The target is a transcription elongation factor GreA/GreB C-terminal domain-containing protein from Rhodospirillales.

Target sequence: MSRAFVREPDGSEPPEPPAERPVPPGPNPVTPEGLARIEAALAALRALEAPDPLQRRDLHYWQQRRASAQPTPPPEGSAVGFGSWVTVAGLGPAPRRLRIVGEDEADPAAGLIGWRAPLAVALEGAEAGDEVEGPGGRPVTVLGVRNGAAD

Starting minibinder sequence: RRREEARRQFLRMVRLVEDPALRRALEEFGRSDVPSEDDYNRAILWYMLMPDEESYARWFRAFLRRR

Computed backbone of the complex, before any changes:
């Protein structure tokens, strides 16, 4: 019988309890991609036979997120809303392509902006050609809005 | 001057910040002569992108360490 599968203490102190993972309050709109990510994260954690305390914390988080998830299609018209792809000018030297998404899908470095972020709030209802004012009075110009499926 | 305009926009943004410790740190940043125009523009950009002040504060602390 191999002992390679038995974890031995190495003299380290007991693990600290995992930090709490707060569940965002209020509505949980999701894109189809956001819902799929929630479901995948939940399924992976549910497949564990002996989850550790960090995994149990995350299981609770994703259970709550799945339970509150509200599939929310983009607007049918030309105005920015949840799930819209938006091209904007004024955030730097080049136009940026952004998408307004649910909180669990948000990745600002990749252009995925949570629907409660100040920029997403400022853009709500804007159309191509509109200028909105961000925090501090910085103008942001909407160059394009895409609400339908592309391809 | 572009740096001074970026600084003014930044300080206007800071007036919206509710958390007193974060606001104080941002005010100190805005009063310093060290930040460049790009520093102010990036700090404004990430404020607009982050979902809440806690997320922004974490980004801002990391931003200060990288400088």
């Amino acid at each position: 019988m191999s002992r390679a599968f038995v974890r031995e203490p190495d003299g380290s102190e007991p693990p600290e309890p995992p930090a709490e993972r707060p569940v965002p309050p209020g509505p949980n709109p999701v894109t189809p991609e956001g819902l799929a990510r929630i479901e995948a994260a939940l399924a992976a954690l549910r497949a564990l036979e002996a989850p550790d305390p960090l995994q149990r914390r995350d299981l609770h988080y994703w259970q709550q997120r799945r339970a509150s998830a509200q599939p929310t299609p983009p607007p049918e018209g030309s105005a920015v809303g949840f799930g819209s792809w938006v091209t904007v000018a004024g955030l730097g030297p080049a136009p940026r392509r952004l998408r307004i998404v649910g909180e669990d899908e948000a990745d600002p470095a990749a252009g995925l902006i949570g629907w409660r972020a100040p920029l997403a709030v400022a853009l709500e209802g804007a159309e191509a050609g509109d200028e909105v004012e961000g925090p501090g009075g910085r103008p942001v110009t909407v160059l394009g809005v895409r609400n339908g499926a592309a391809d | 001057r572009r740096r001074e305009e970026a600084r003014r926009q930044f300080l206007r943004m800071v007036r919206l910040v509710e958390d007193p410790a974060l606001r104080r740190a941002l005010e100190e940043f805005g009063r310093s002569d060290v930040p460049s125009e790009d520093d102010y523009n990036r700090a404004i950009l990430w404020y607009m992108l982050m979902p809440d002040e806690e997320s922004y504060a974490r980004w801002f602390r990391a931003f200060l360490r990288r400088r």

Every structure and binding outcome here is a computed prediction, and nothing has been measured.

Q: With the starting binder as the parent sequence, what does the swap M50A do?

A: Predicted affinity falls sharply, and the swap is dropped. M50 sits in the loop after the binder's third helix and only grazes target P108, A117 and P118, yet with alanine the binder cannot be placed reliably. Such light contacts do not explain so large a loss, though methionine may help shape the loop.

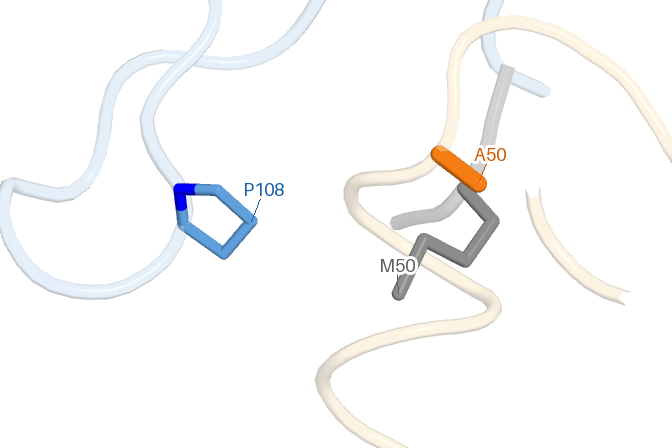
M50A near target P108, with the old side chain in gray, the new one in orange and the target in blue. The close-ups each come from a single predicted structure, whose polar contacts are dashed; the discussion ignores those that don't recur across predictions.

Q: What happens when R12K and M48I are made together?

A: Predicted binding is much weaker, so the parent sequence stays. Binder R12, in the first helix, lies against target G136 and hydrogen-bonds to its backbone. Binder M48, in the third, rests on target L91 and P135 and shares a backbone hydrogen bond with target L119. The swaps preserve charge and hydrophobicity, yet no dependable complex emerges. Side-chain shape may matter, but this design cannot say at which position.

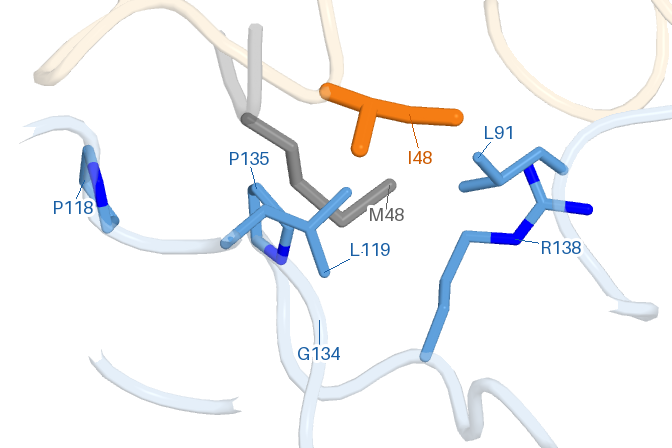
M48I among target L91, P118, L119, G134, P135 and R138.

Q: How does the binder fare with two new acids, Q9E and I44D?

A: The modelled interaction gets far weaker, and neither swap is kept. In the parent sequence, Q9 in the first helix hydrogen-bonds to target R138, while I44 in the third leans against that same arginine. Acids might seem natural partners for it, but this design has no clear docking position. Burying a charge in place of isoleucine could be costly, although the two effects are not separated.

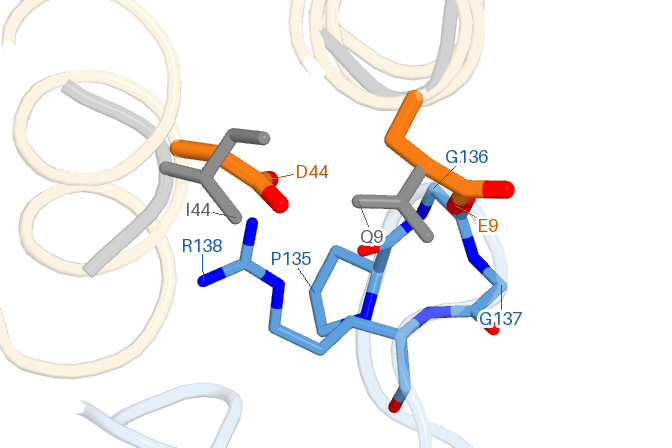
Q9E and I44D laid onto the parent sequence's pose, beside target P135, G136, G137 and R138.

Q: What about an aromatic ring in the first helix, with R12Y?

A: Predicted affinity drops steeply, and R12 stays. Arginine reaches the backbone of target G136, whereas the tyrosine design has no trustworthy placement. A stiff ring probably cannot reproduce the way a long, flexible side chain offers a hydrogen bond to this target loop.

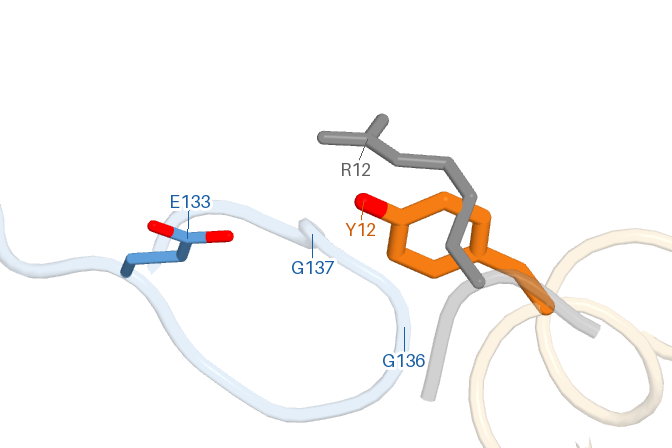
R12Y near target E133, G136 and G137.

Q: Suppose M50A is paired with its loop neighbor, P51I. What follows?

A: Predicted binding is far weaker than for the parent sequence, which is retained. Binder M50 and P51 skim the target around A117, with P51 also brushing target R116, and after the swaps the binding arrangement is uncertain. Since M50A alone already causes a large loss, this design says little about isoleucine at 51.

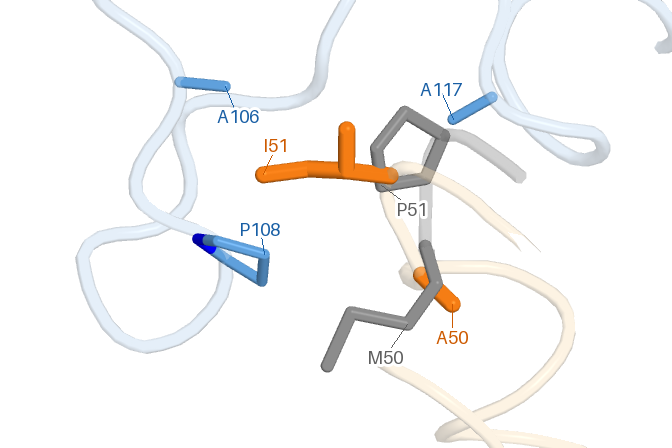
M50A and P51I beside target A106, P108 and A117.

Q: Where does M48Y, on its own, take the design?

A: To a much weaker modelled interaction, so methionine remains. M48 fits against target L91 and P135 while its backbone bonds to target L119, but with tyrosine no convincing fit is found. The bulky ring may be unable to follow methionine's flexible path, holding the two backbones apart.

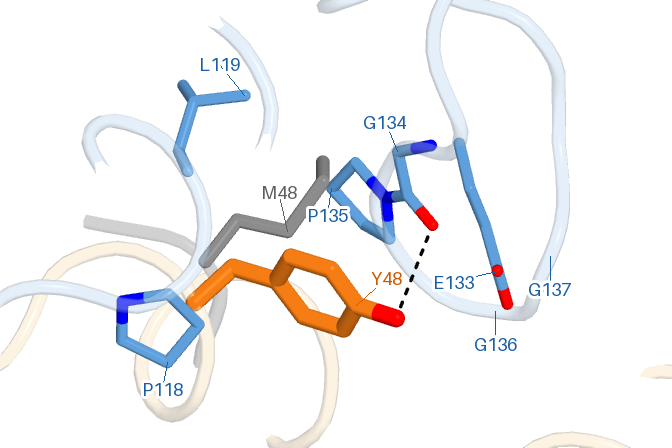
M48Y with target P118, L119 and the stretch from E133 to G137.

Q: Leucine is close to glutamine in size. What does Q9L do?

A: Predicted affinity falls a long way, and the swap is discarded. The amide of binder Q9 hydrogen-bonds to target R138. Leucine's side chain cannot do that, and the binder's position becomes unclear. This single swap suggests that the polar group matters here.

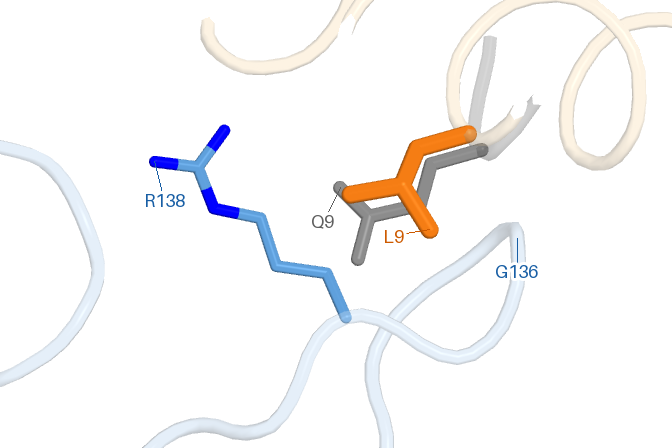
Q9L beside target G136 and R138.

Q: Back in the binder's loop, what comes of P51S?

A: Predicted affinity rises, and this design becomes the parent sequence. Where proline only brushes target R116 and A117, serine forms a hydrogen bond with target E103. A small hydroxyl suits a carboxylate partner, so that bond is the likely source of the gain, though freeing the backbone from proline's ring could also contribute.

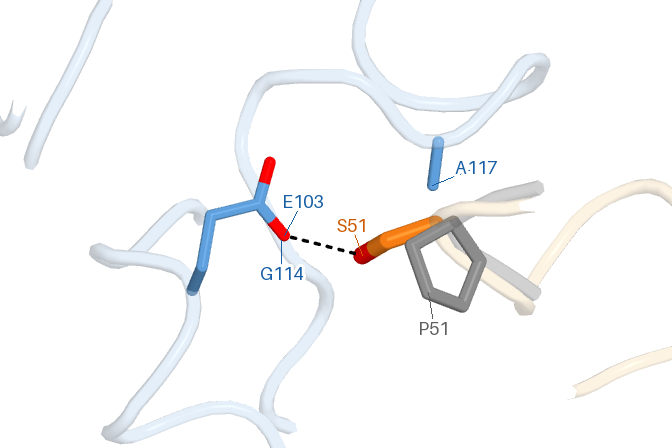
P51S with target E103, G114 and A117.

Q: With S51 in place, what is the effect of E53D in the fourth helix?

A: Predicted binding is about the same, and the parent sequence keeps E53. Neither acid holds a steady contact with the target. Elsewhere, binder I44 gains contact with target P135 and binder M48 with target P118, while binder R12, M13 and L16 lose their packing against target P135 and G136. These shifts may offset one another.

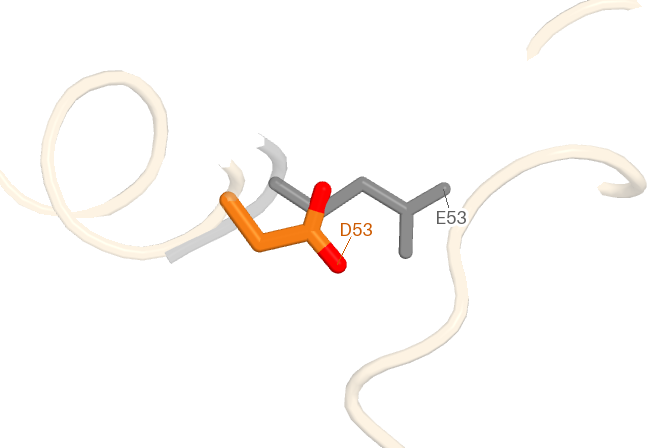
E53D, with no target residue close enough to be drawn.

Q: How does the third helix respond to L45G?

A: The modelled interaction gets much weaker, so leucine is kept. Binder L45 lies against target L91, a hydrophobic pairing, and glycine makes no lasting contact in its place. Glycine also tends to destabilize helices, so the swap may both remove a contact and loosen the helix carrying much of the interface.

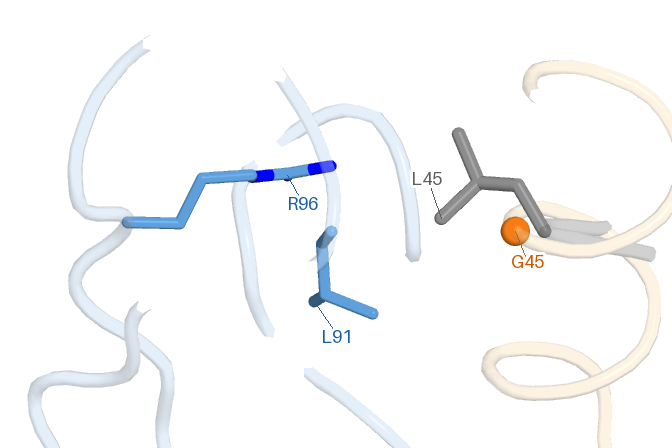
L45G near target L91 and R96.

Q: What if the loop serine becomes glutamate, S51E?

A: Predicted affinity falls heavily, and S51 stays. The hydrogen bond to target E103 disappears, and the new glutamate presses against E103, bringing two negative charges together. Repulsion is the likely cause, which fits the earlier gain from placing a hydrogen-bond donor here.

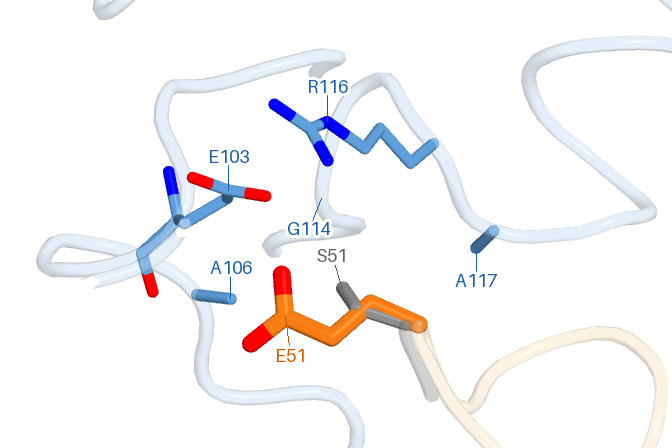
S51E among target E103, A106, G114, R116 and A117.

Q: What do L16R and L49V do in combination?

A: Predicted affinity is essentially unchanged, and neither is carried forward. In the binder's first helix, position 16 trades contact with target P135 for a salt bridge to target E133. In the third, valine touches target P108 and I113 as leucine does. Binder I44 and M48 gain contacts, while R12 and M13 lose some and N41 loses its hydrogen bond to target R138. A new salt bridge need not bring a net gain.

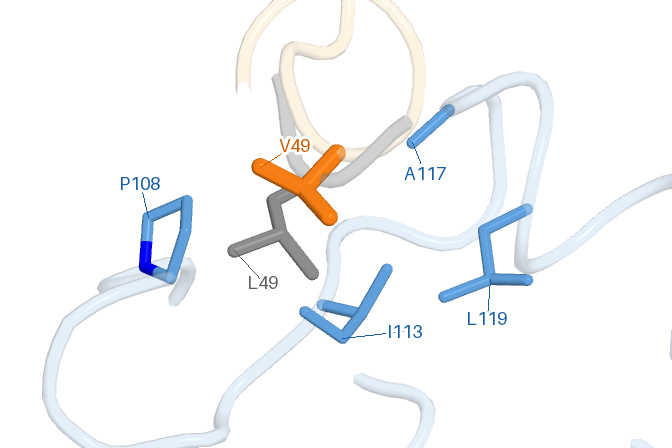
L49V with target P108, I113, A117 and L119.

Q: And L49A together with S51T?

A: Predicted binding is much weaker, leaving the parent sequence in place. There, L49 covers target P108 and I113 and S51 bonds to target E103, but the new design has no reliable bound arrangement. Alanine may be too short for that hydrophobic patch, or threonine's extra methyl may crowd the loop. Either swap, or both, could be responsible.

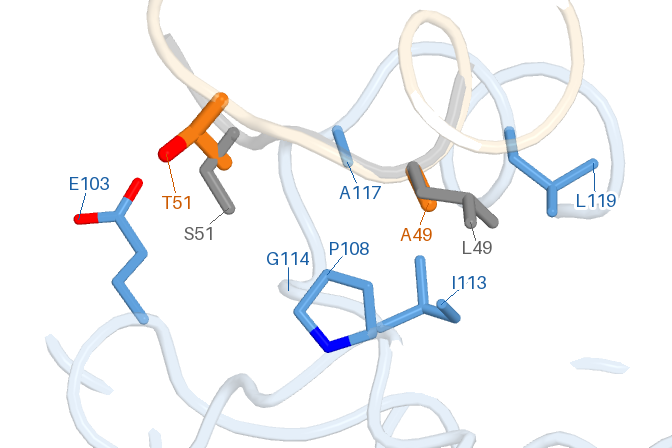
L49A and S51T near target E103, P108, I113, G114, A117 and L119.

Q: What happens when two binder glutamates are replaced, by E5T in the first helix and E18R in the following loop?

A: The modelled interaction gets stronger, and both swaps join the parent sequence. Neither position steadily touches the target, before or after. Elsewhere, binder Q9 gains a hydrogen bond to the backbone of target G136, alongside the same packing shifts that bring no gain with E53D. The extra bond or the more positive overall charge may help, but direct contacts do not explain the result, and neither swap can be credited alone.

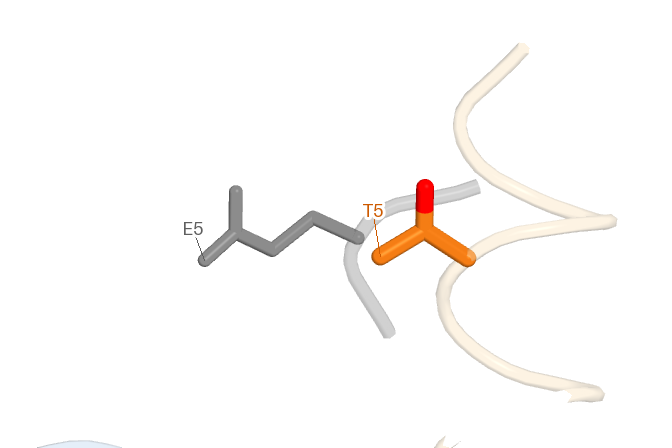
E5T, with no target residue near enough to show.

Q: Starting from this parent sequence, what do R1S and A43I bring?

A: Predicted binding holds roughly level, and the swaps are not adopted. Position 1 is at the binder's tip and position 43 in its third helix, and neither engages the target steadily in either form. Binder M50 settles against target P108, without evident benefit.

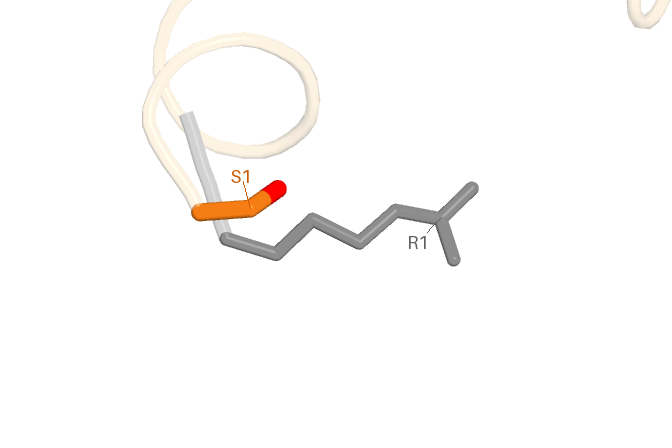
R1S, with no target residue within drawing distance.

Q: What is the result of W46Q, also in the third helix?

A: Predicted affinity falls, so tryptophan stays. Its broad ring lies on target P108 and A109, whereas glutamine scarcely reaches P108. Binder Q9 also loses its bond to the backbone of target G136. A smaller, polar side chain seems a poor cover for this nonpolar surface.

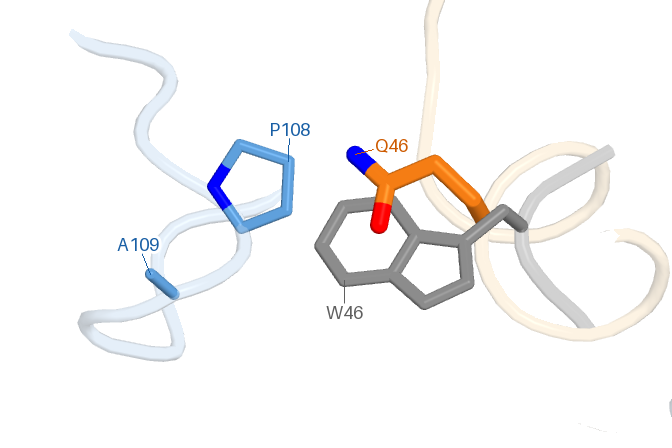
W46Q beside target P108 and A109.

Q: How does a design with N41W and M48E compare?

A: Its modelled interaction is far weaker, and both swaps are rejected. In the parent sequence, N41 in the third helix now only grazes target R138, while M48 nestles among target P118, L119, G134 and P135 and keeps its backbone bond to L119. The new design cannot be positioned with confidence. A charge in that largely nonpolar site is a plausible cause, though the bulky tryptophan may contribute.

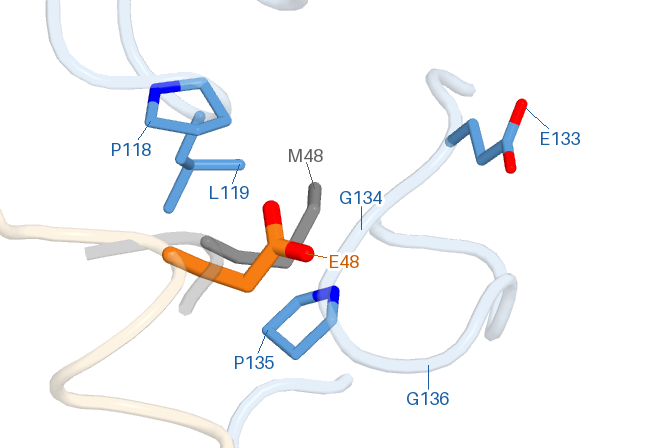
M48E among target P118, L119, E133, G134, P135 and G136.

The best design overall carries E5T, E18R and P51S. Its predicted binding is far stronger than that of the starting binder, and its interface is modelled with confidence.

Final sequence: RRRETARRQFLRMVRLVRDPALRRALEEFGRSDVPSEDDYNRAILWYMLMSDEESYARWFRAFLRRR

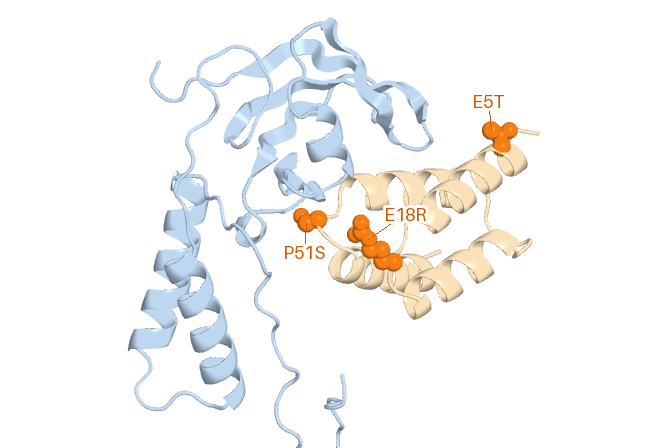
The whole final complex, with the target in pale blue, the binder in pale orange and the side chains from E5T, E18R and P51S as orange spheres.

The predictions favor a binder whose third helix presents a hydrophobic face to this target. Binder I44 meets target P135, the large ring of W46 covers target P108 and A109, and L49 rests on target P108 and I113, where valine also appears acceptable. Flexible M48 fits among target P118, L119, G134 and P135, with a backbone hydrogen bond to L119. Every design replacing it has much weaker predicted binding, although only tyrosine is tested alone. Binder L45 and M50 are also worth keeping, even though neither is among the final design's main contacts.

Around that face, the predictions favor particular polar groups: glutamine at binder position 9, bonding to target R138 and the G136 backbone, and arginine rather than tyrosine at 12. Serine is favored at 51, where it bonds to target E103 when introduced, though that bond is not among the final main contacts either. E5T and E18R help as a pair, apparently indirectly. The predictions argue against an acid beside target E103, leucine at binder position 9, glycine at 45, glutamine at 46, a bulky ring at 48 and alanine at 50. Less certainly, because the evidence comes from paired swaps, they also argue against acids at 44 or 48 and alanine at 49.